# A nanobody against a Cyanovirin-N domain protein

An arginine on a helix, within reach of two nanobody loops, marked this site on a Cyanovirin-N domain-containing protein from the fungus Emmonsia crescens. All structures here were modeled rather than measured, and every effect on binding is a prediction drawn from them.

Target sequence: MKIFLPFALALISLGPKTVAAECYAQEGSEHCADRRSVYDSVNDYCIANFNSHANGGYKVYTYRTGKVIISHIGTWNSASECMTAGYSVLSDCYGLKDGGGWVGNGKSFNIQYCDLK

Starting nanobody (VHH): QVQLVESGGGSVQAGGSLRLSCAASGYTDSLLEVAWFRQAPGKGDERVAVIFPENGVTNYADSVKGRFTISQDNAKNTVYLQMNSLKPEDTALYYCASGGFDSPSSDWDNWGQGTQVTVSS

In silico complex, binder last:
Amino acid sequence: MKIFLPFALALISLGPKTVAAECYAQEGSEHCADRRSVYDSVNDYCIANFNSHANGGYKVYTYRTGKVIISHIGTWNSASECMTAGYSVLSDCYGLKDGGGWVGNGKSFNIQYCDLK
Amino acid sequence: QVQLVESGGGSVQAGGSLRLSCAASGYTDSLLEVAWFRQAPGKGDERVAVIFPENGVTNYADSVKGRFTISQDNAKNTVYLQMNSLKPEDTALYYCASGGFDSPSSDWDNWGQGTQVTVSS
């Protein structure tokens, strides 16, 4: 089973404060969760977790088309702010790479929606 | 499929305001996101604002945060960009784009033709 373990330090730049989405280096596979499933997963994750620290944990959402794996560091003031981070990855990376991360202001949002090869 | 038509561009003095409109027609039931982009002379495209129509969540580029507001009127299938406190560096061709849930790999499926905004000092 190929799973990207949710540790932000390996995929997140530690340079100056950057508020941006950054895509994984790996190209997408044919086993990607569809775009609606990714959107729904970001919504569900943020509603449940925006104000809680993950403490190294992650959530797996399983769909007919594929899996969505989400983790985060830090907290947001609202579910909507958390969704903004996740949606940045969806907008910038879906269809190009297997997932991505958003980093800003001591927070991160990491999402994988295609199986890693 | 979806067609996008921008309007509301023009010339304005620095400090002024304009409101751009992006009217959508065709099949719009599966839209994930609508965005405003701009292209200034000698620069690449910049995505300045995004709205996600199903829940109204918005996102802004740092360069316009606090000055520009994206909003929607679903009854008219129209997305707006309210631009306040305009600066000469906001001079650009502004255009809207949309992406759908059904797109297999496209970032942005549909593009408008653009409306020019010119901000004089």

Residues are numbered sequentially along each chain, without an antibody numbering scheme. The arginine was the target's R35, which donated hydrogen bonds to the CDR3 backbone at G100 and S103. Beside it, the target's R36 formed a salt bridge with the binder's E54, and its Y39 lay against the binder's L32, E54 and F101. A second helical stretch of the target, from S80 to D92, met CDR2, E33 of CDR1 and the framework residue R47.

Each trial mutated the template, meaning the best design so far, and was compared with it. All mutations were in the binder.

## CDR2 and CDR3 along the helices

Trial 1 combined F52R, V57K and P104Q, and the variant's affinity was estimated to be far lower than the template's. In CDR2, F52 had rested against the target's Y87, and V57 against its S80, M83, T84 and Y87, while P104 in CDR3 only grazed target R35. The variant could not be placed reliably on the target. Putting two positive charges against a largely nonpolar surface was a plausible cause.

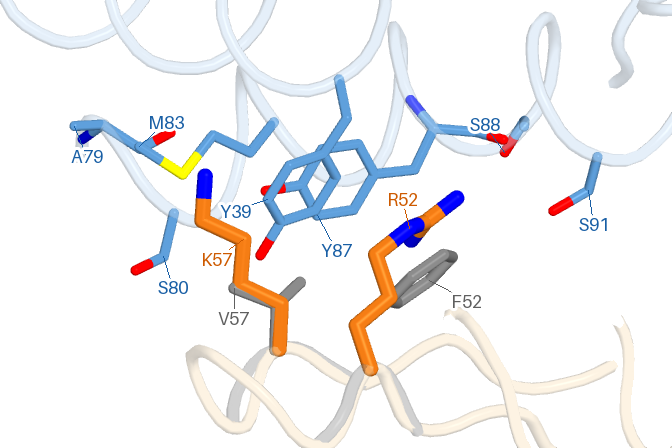
V57K and F52R near target M83 and Y87, overlaid on the template's pose, with old side chains gray, new ones orange and target residues blue. The close-ups each come from a single predicted structure, whose polar contacts are dashed; the text counts only contacts that most of the models share.

Trial 2 introduced N59A, F101Y and S106L, which produced much weaker predicted binding. N59 in CDR2 had touched the target's T84. In CDR3, F101 had lain against target R36 and Y39, and S106 had brushed R35. With no dependable model of the complex, the effects of a shortened side chain, an added hydroxyl and a bulky leucine could not be separated.

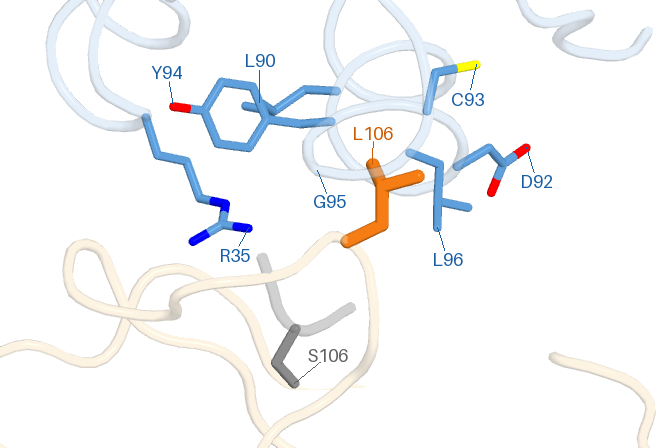
S106L near target R35, Y94, G95 and L96, overlaid on the template's pose.

In trial 3, the set F52T, N59L and F101M stood far below the template in predicted binding. It removed the rings that had met the target's Y87 and its R36 and Y39, along with the amide beside its T84. No convincing binding position emerged. Flat rings fit well against tyrosine and arginine, and a short threonine and a flexible methionine may have been poor replacements.

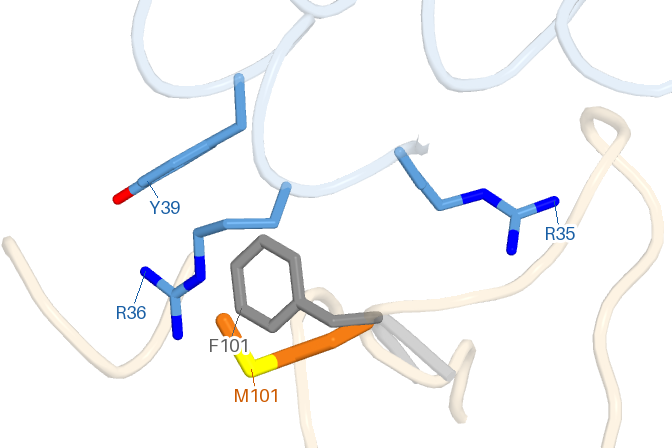
F101M beside target R35, R36 and Y39, overlaid on the template's pose.

## CDR1 and its neighbors

In trial 4, the L32P, T58P and S103R variant was predicted to perform far worse against the target than the template. L32 in CDR1 had nestled among target R35, Y39 and L90, while the backbones of T58 and S103 had hydrogen-bonded to target T84 and R35, respectively. The variant's placement was uncertain. Proline restricts the backbone and lacks an amide hydrogen, so either proline could have distorted its loop, and the new arginine risked repulsion from target R35.

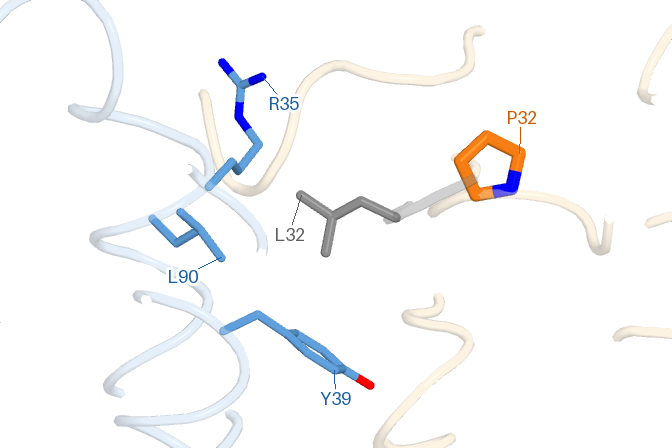
L32P among target R35, Y39 and L90, overlaid on the template's pose.

With E33S and V57I in trial 5, the predicted interaction suffered severely. E33 had hydrogen-bonded to the target's S91, a distance that serine might not span. V57I added a single carbon against the target's patch around M83 and Y87. The modeling settled on no trustworthy complex, and either mutation could have been responsible.

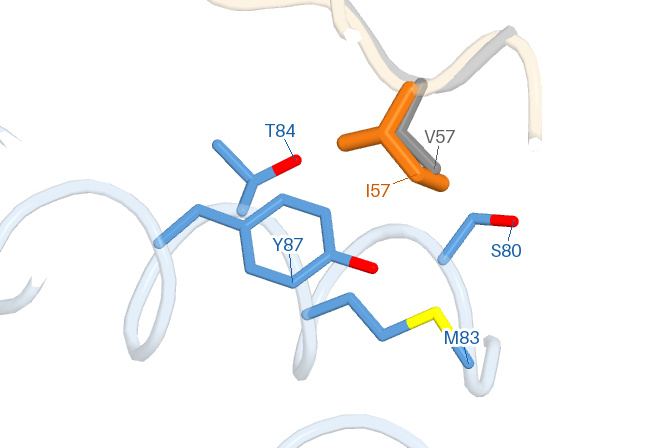
V57I against target S80, M83, T84 and Y87, overlaid on the template's pose.

The L32M, E54G and P104Y variant of trial 6 was modeled as a much poorer binder than the template. Glycine could supply neither E54's salt bridge to target R36 nor its contact with Y39. Methionine replaced the branched leucine beside target L90, and tyrosine added bulk near R35. The lost charge pair was a reasonable suspect, although no reliable arrangement was available to check it.

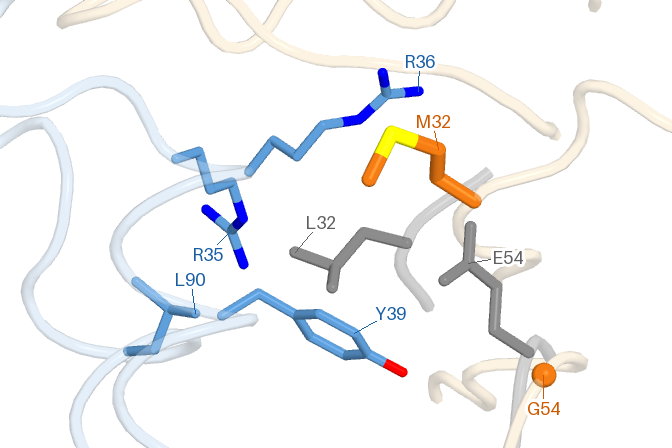
L32M and E54G with target R35, R36, Y39 and L90.

## CDR3 around target R35

Trial 7 made F52H, N59D and P104F, and affinity was estimated to fall far below the template's. Histidine offered a smaller, more polar ring to the target's Y87, and aspartate brought a charge beside its T84. Phenylalanine replaced a proline that had scarcely reached target R35, possibly crowding or loosening CDR3. Again the binding position was unresolved.

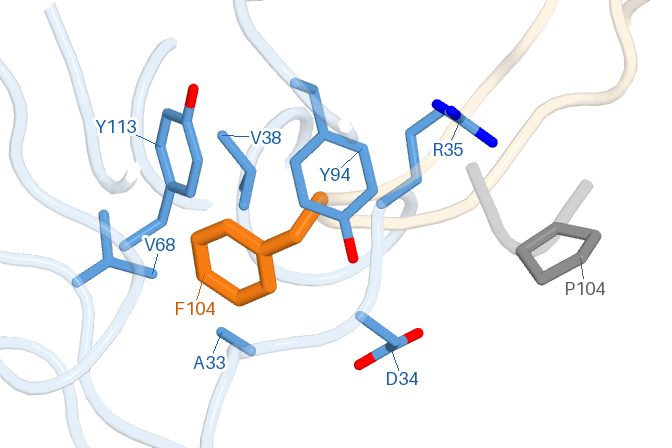
P104F near target D34, R35 and Y94, overlaid on the template's pose.

Trial 8 paired L31I with S103N, which produced tighter predicted binding. Position 31 in CDR1 made no lasting target contact before or after, and N103 kept the backbone hydrogen bond that S103 had made to target R35. These contacts did not explain the gain, though a subtle change in loop shape was possible. Both mutations entered the template.

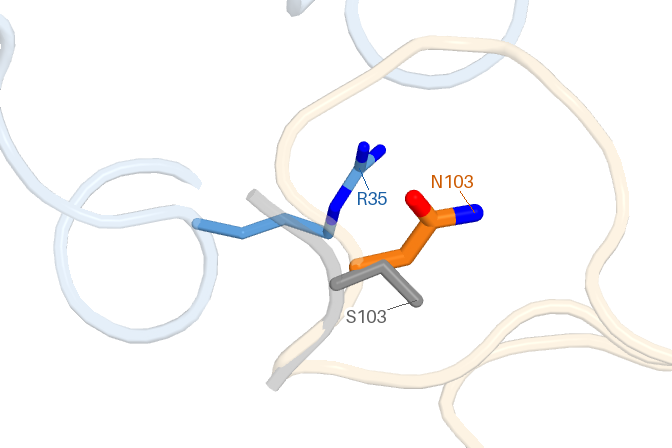
S103N beside target R35.

In trial 9, the pair F101E and N103Q fell well short of the new template in predicted binding. Glutamate might seem a good partner for the target's R35 and R36, but it replaced the ring that had covered R36 and Y39. Glutamine lengthened the residue whose backbone bound R35. The complex could not be modeled with confidence, hinting that opposite charge was no substitute for aromatic packing.

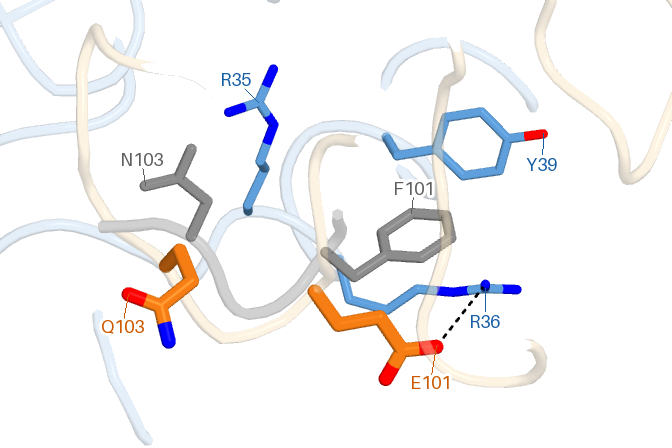
F101E and N103Q with target R35, R36 and Y39.

## The nonpolar patch and the target's loop

In trial 10, the V57I, G100I and S106A variant was predicted to perform better against the target than the template. I57 covered the same target residues as valine had, S80, M83, T84 and Y87, perhaps more fully. Position 100, by now only lightly touching target R35, stayed that way. In the template, S106 had formed a backbone-to-backbone hydrogen bond with target Y94 and touched L96; A106 instead lay against G95 and L96. The binder's T58 also lost its backbone bond to target T84, so the gain came despite lost hydrogen bonds.

All three mutations were carried forward, though none could be credited alone. The acceptance of I57 here shifted suspicion for trial 5 toward E33S.

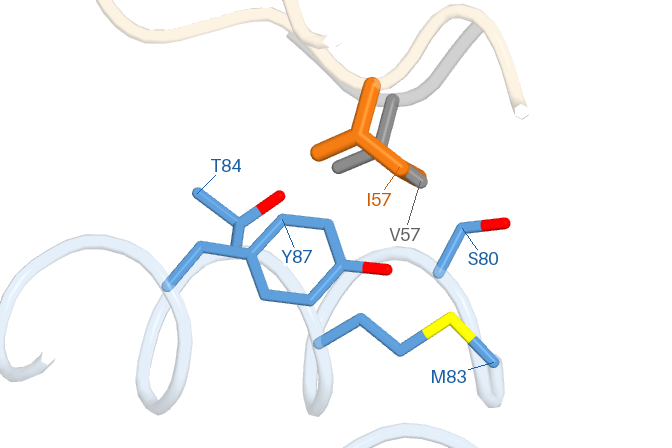
V57I against target S80, M83, T84 and Y87.

With F101W and S105G in trial 11, the predicted interaction suffered badly. Tryptophan kept phenylalanine's contacts with target R36 and Y39 and also reached R35, while G105 preserved the serine's backbone hydrogen bond to R35. However, the binder's L32 lost contact with target L90. The larger ring may have gained local contact by unseating its neighbor.

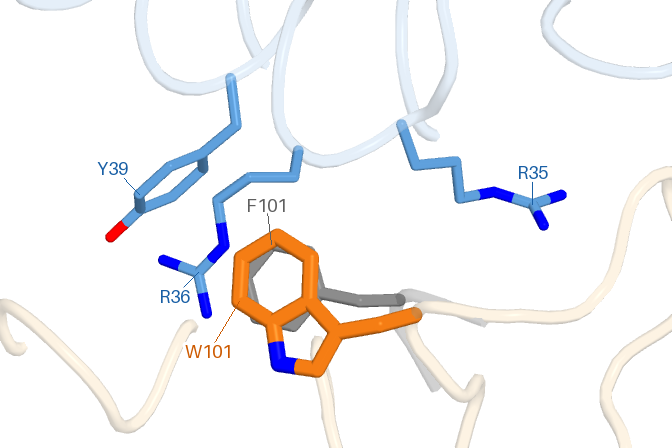
F101W against target R35, R36 and Y39.

The N55Y, F101Q and A106L variant of trial 12 looked, in the models, like a far worse binder than the template. N55 in CDR2 had hydrogen-bonded to the target's Y87, a geometry that tyrosine was unlikely to reproduce. Glutamine removed the ring at 101, and leucine may have been too large where alanine met target G95 and L96. No credible placement was found to distinguish these possibilities.

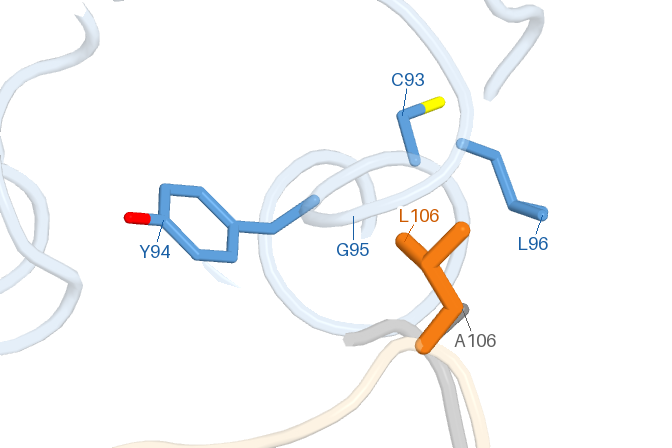
A106L beside target Y94, G95 and L96, overlaid on the template's pose.

## The arginine pair and its surroundings

Trial 13 combined G99I, P104S and S105G in CDR3, and the variant's affinity was estimated to be higher than the template's. G99 had made no steady contact, whereas I99 leaned against target R35, whose long side chain offers nonpolar surface as well as charge. S104 lost proline's slight touch on R35 but still skimmed target Y94 and G95, and G105 kept the backbone bond to R35.

The added packing was a plausible source of the gain, though it was not isolated. All three mutations joined the template, and the acceptance of S105G pointed to F101W as the likelier problem in trial 11.

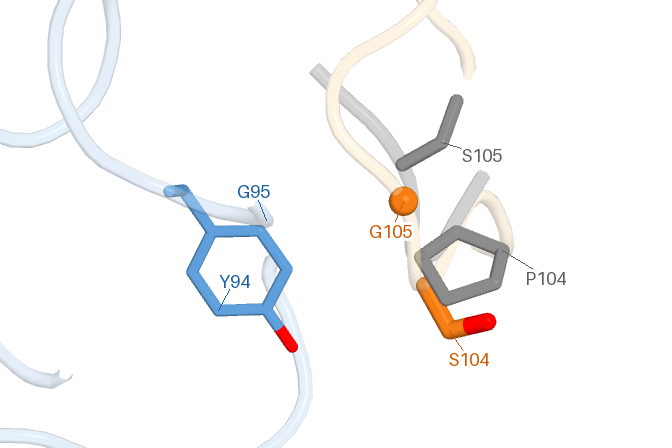
S105G and P104S near target Y94 and G95.

Trial 14 introduced F101W and N103E, which produced much weaker predicted binding. W101 still met target R36 and Y39, but E103 gave up the backbone bond to R35 and lay against target D34, a like charge. The binder's L32 again left target L90, and A106 left G95 and L96. Its E33 gained a salt bridge to target R35, and its R47 gained packing and a hydrogen bond to the backbone of target S91. The binder appeared to have shifted, and the new bonds did not compensate.

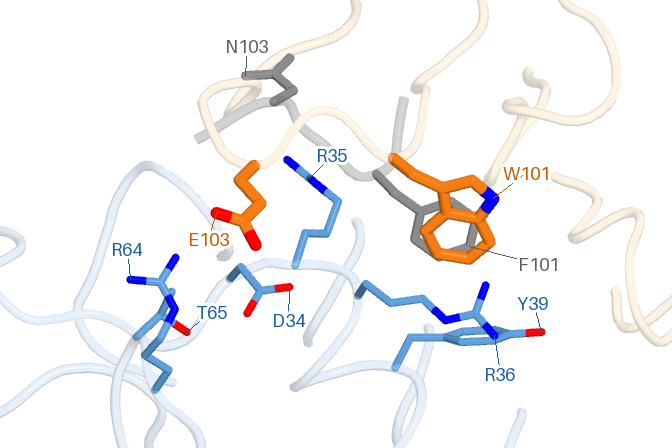
F101W and N103E with target D34, R35, R36 and Y39.

In trial 15, the set E54L, N59E and I100D ranked far beneath the template in predicted binding. L54 kept contact with target Y39 but lost the salt bridge to R36. E59 settled against target S88, where asparagine had only brushed T84 and S88, and D100 remained at the fringe of R35 despite its charge. The binder's E33 paired with target R35 and its F52 reached Y39, but L32 parted from L90. As with E54G, removing the acid accompanied a large loss, suggesting that target R36 needed its partner.

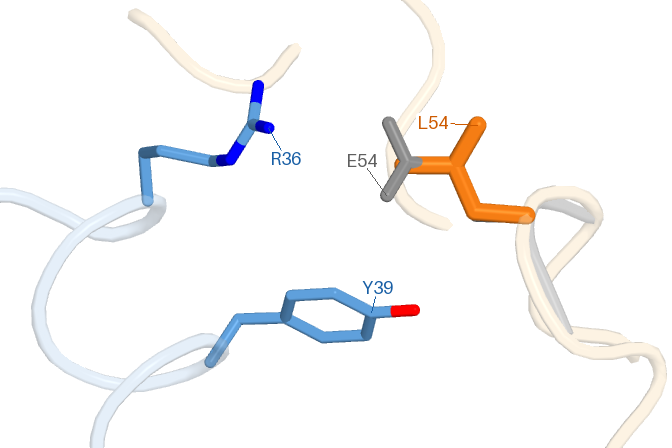
E54L beside target R36 and Y39.

In trial 16, the F52R, N59L and G105R variant was predicted to perform far worse against the target than the template. Arginine displaced the ring on target Y87, leucine replaced the lightly engaged asparagine, and a second arginine occupied a position whose backbone had bound target R35. Lost packing and charge repulsion were both plausible, but the binding position was too uncertain to tell.

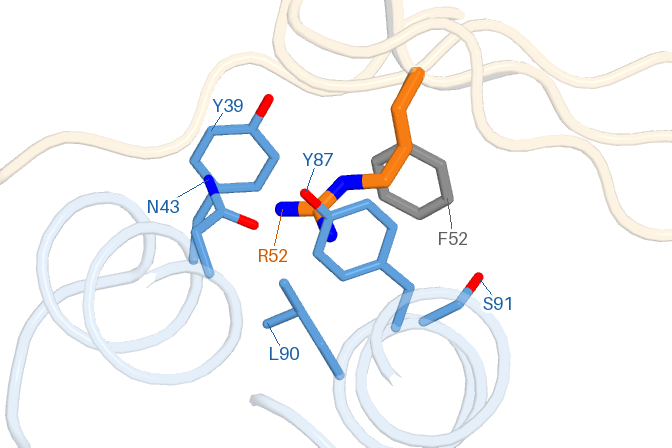
F52R near target Y39, Y87 and L90, overlaid on the template's pose.

## What the target wants from a binder

The best design came from trial 13 and carried L31I, V57I, G99I, G100I, S103N, P104S, S105G and S106A. Its interface was modeled with confidence, and its predicted binding was far better than that of the starting nanobody.

Final sequence: QVQLVESGGGSVQAGGSLRLSCAASGYTDSILEVAWFRQAPGKGDERVAVIFPENGITNYADSVKGRFTISQDNAKNTVYLQMNSLKPEDTALYYCASIIFDNSGADWDNWGQGTQVTVSS

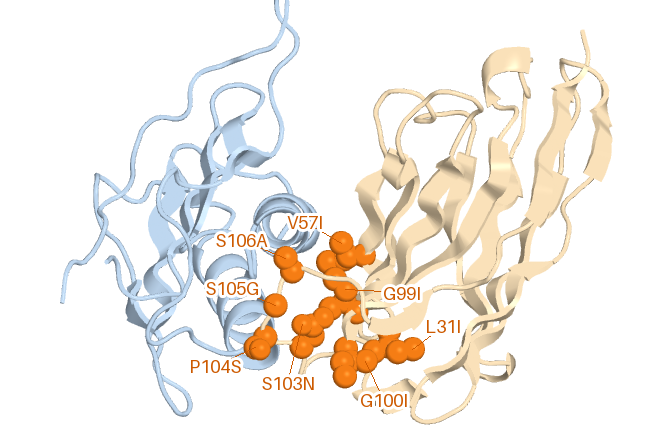
The final complex, with the target pale blue, the binder pale orange and the side chains changed from the start as orange spheres.

The predictions favored surrounding target R35 with backbone hydrogen bonds from binder positions 103 and 105 and with aliphatic side chains at 32 and 99. L32 also reached target Y39 and L90, and every modeled variant that lost the L90 contact fared much worse. Small residues at 104 to 106 suited the approach to the target's Y94 to L96 loop.

Along the helices, the predictions favored phenylalanine at 101 against target R36 and Y39, phenylalanine at 52 against Y87, and a branched nonpolar residue at 57 against the patch around M83. The best design kept its polar pairings: binder E54 with target R36, E33 with S91, N55 with Y39 and Y87, and R47 with D92, the last untested by mutation.

The predictions argued against replacing either phenylalanine, even with a larger ring at 101, and against removing the acid at 33 or 54 or changing N59. They also disfavored positive charge at 52 or 57, proline at 32 or 58, and long or bulky residues at 103 to 106. Because every trial combined mutations, these were patterns across variants rather than effects established for single residues.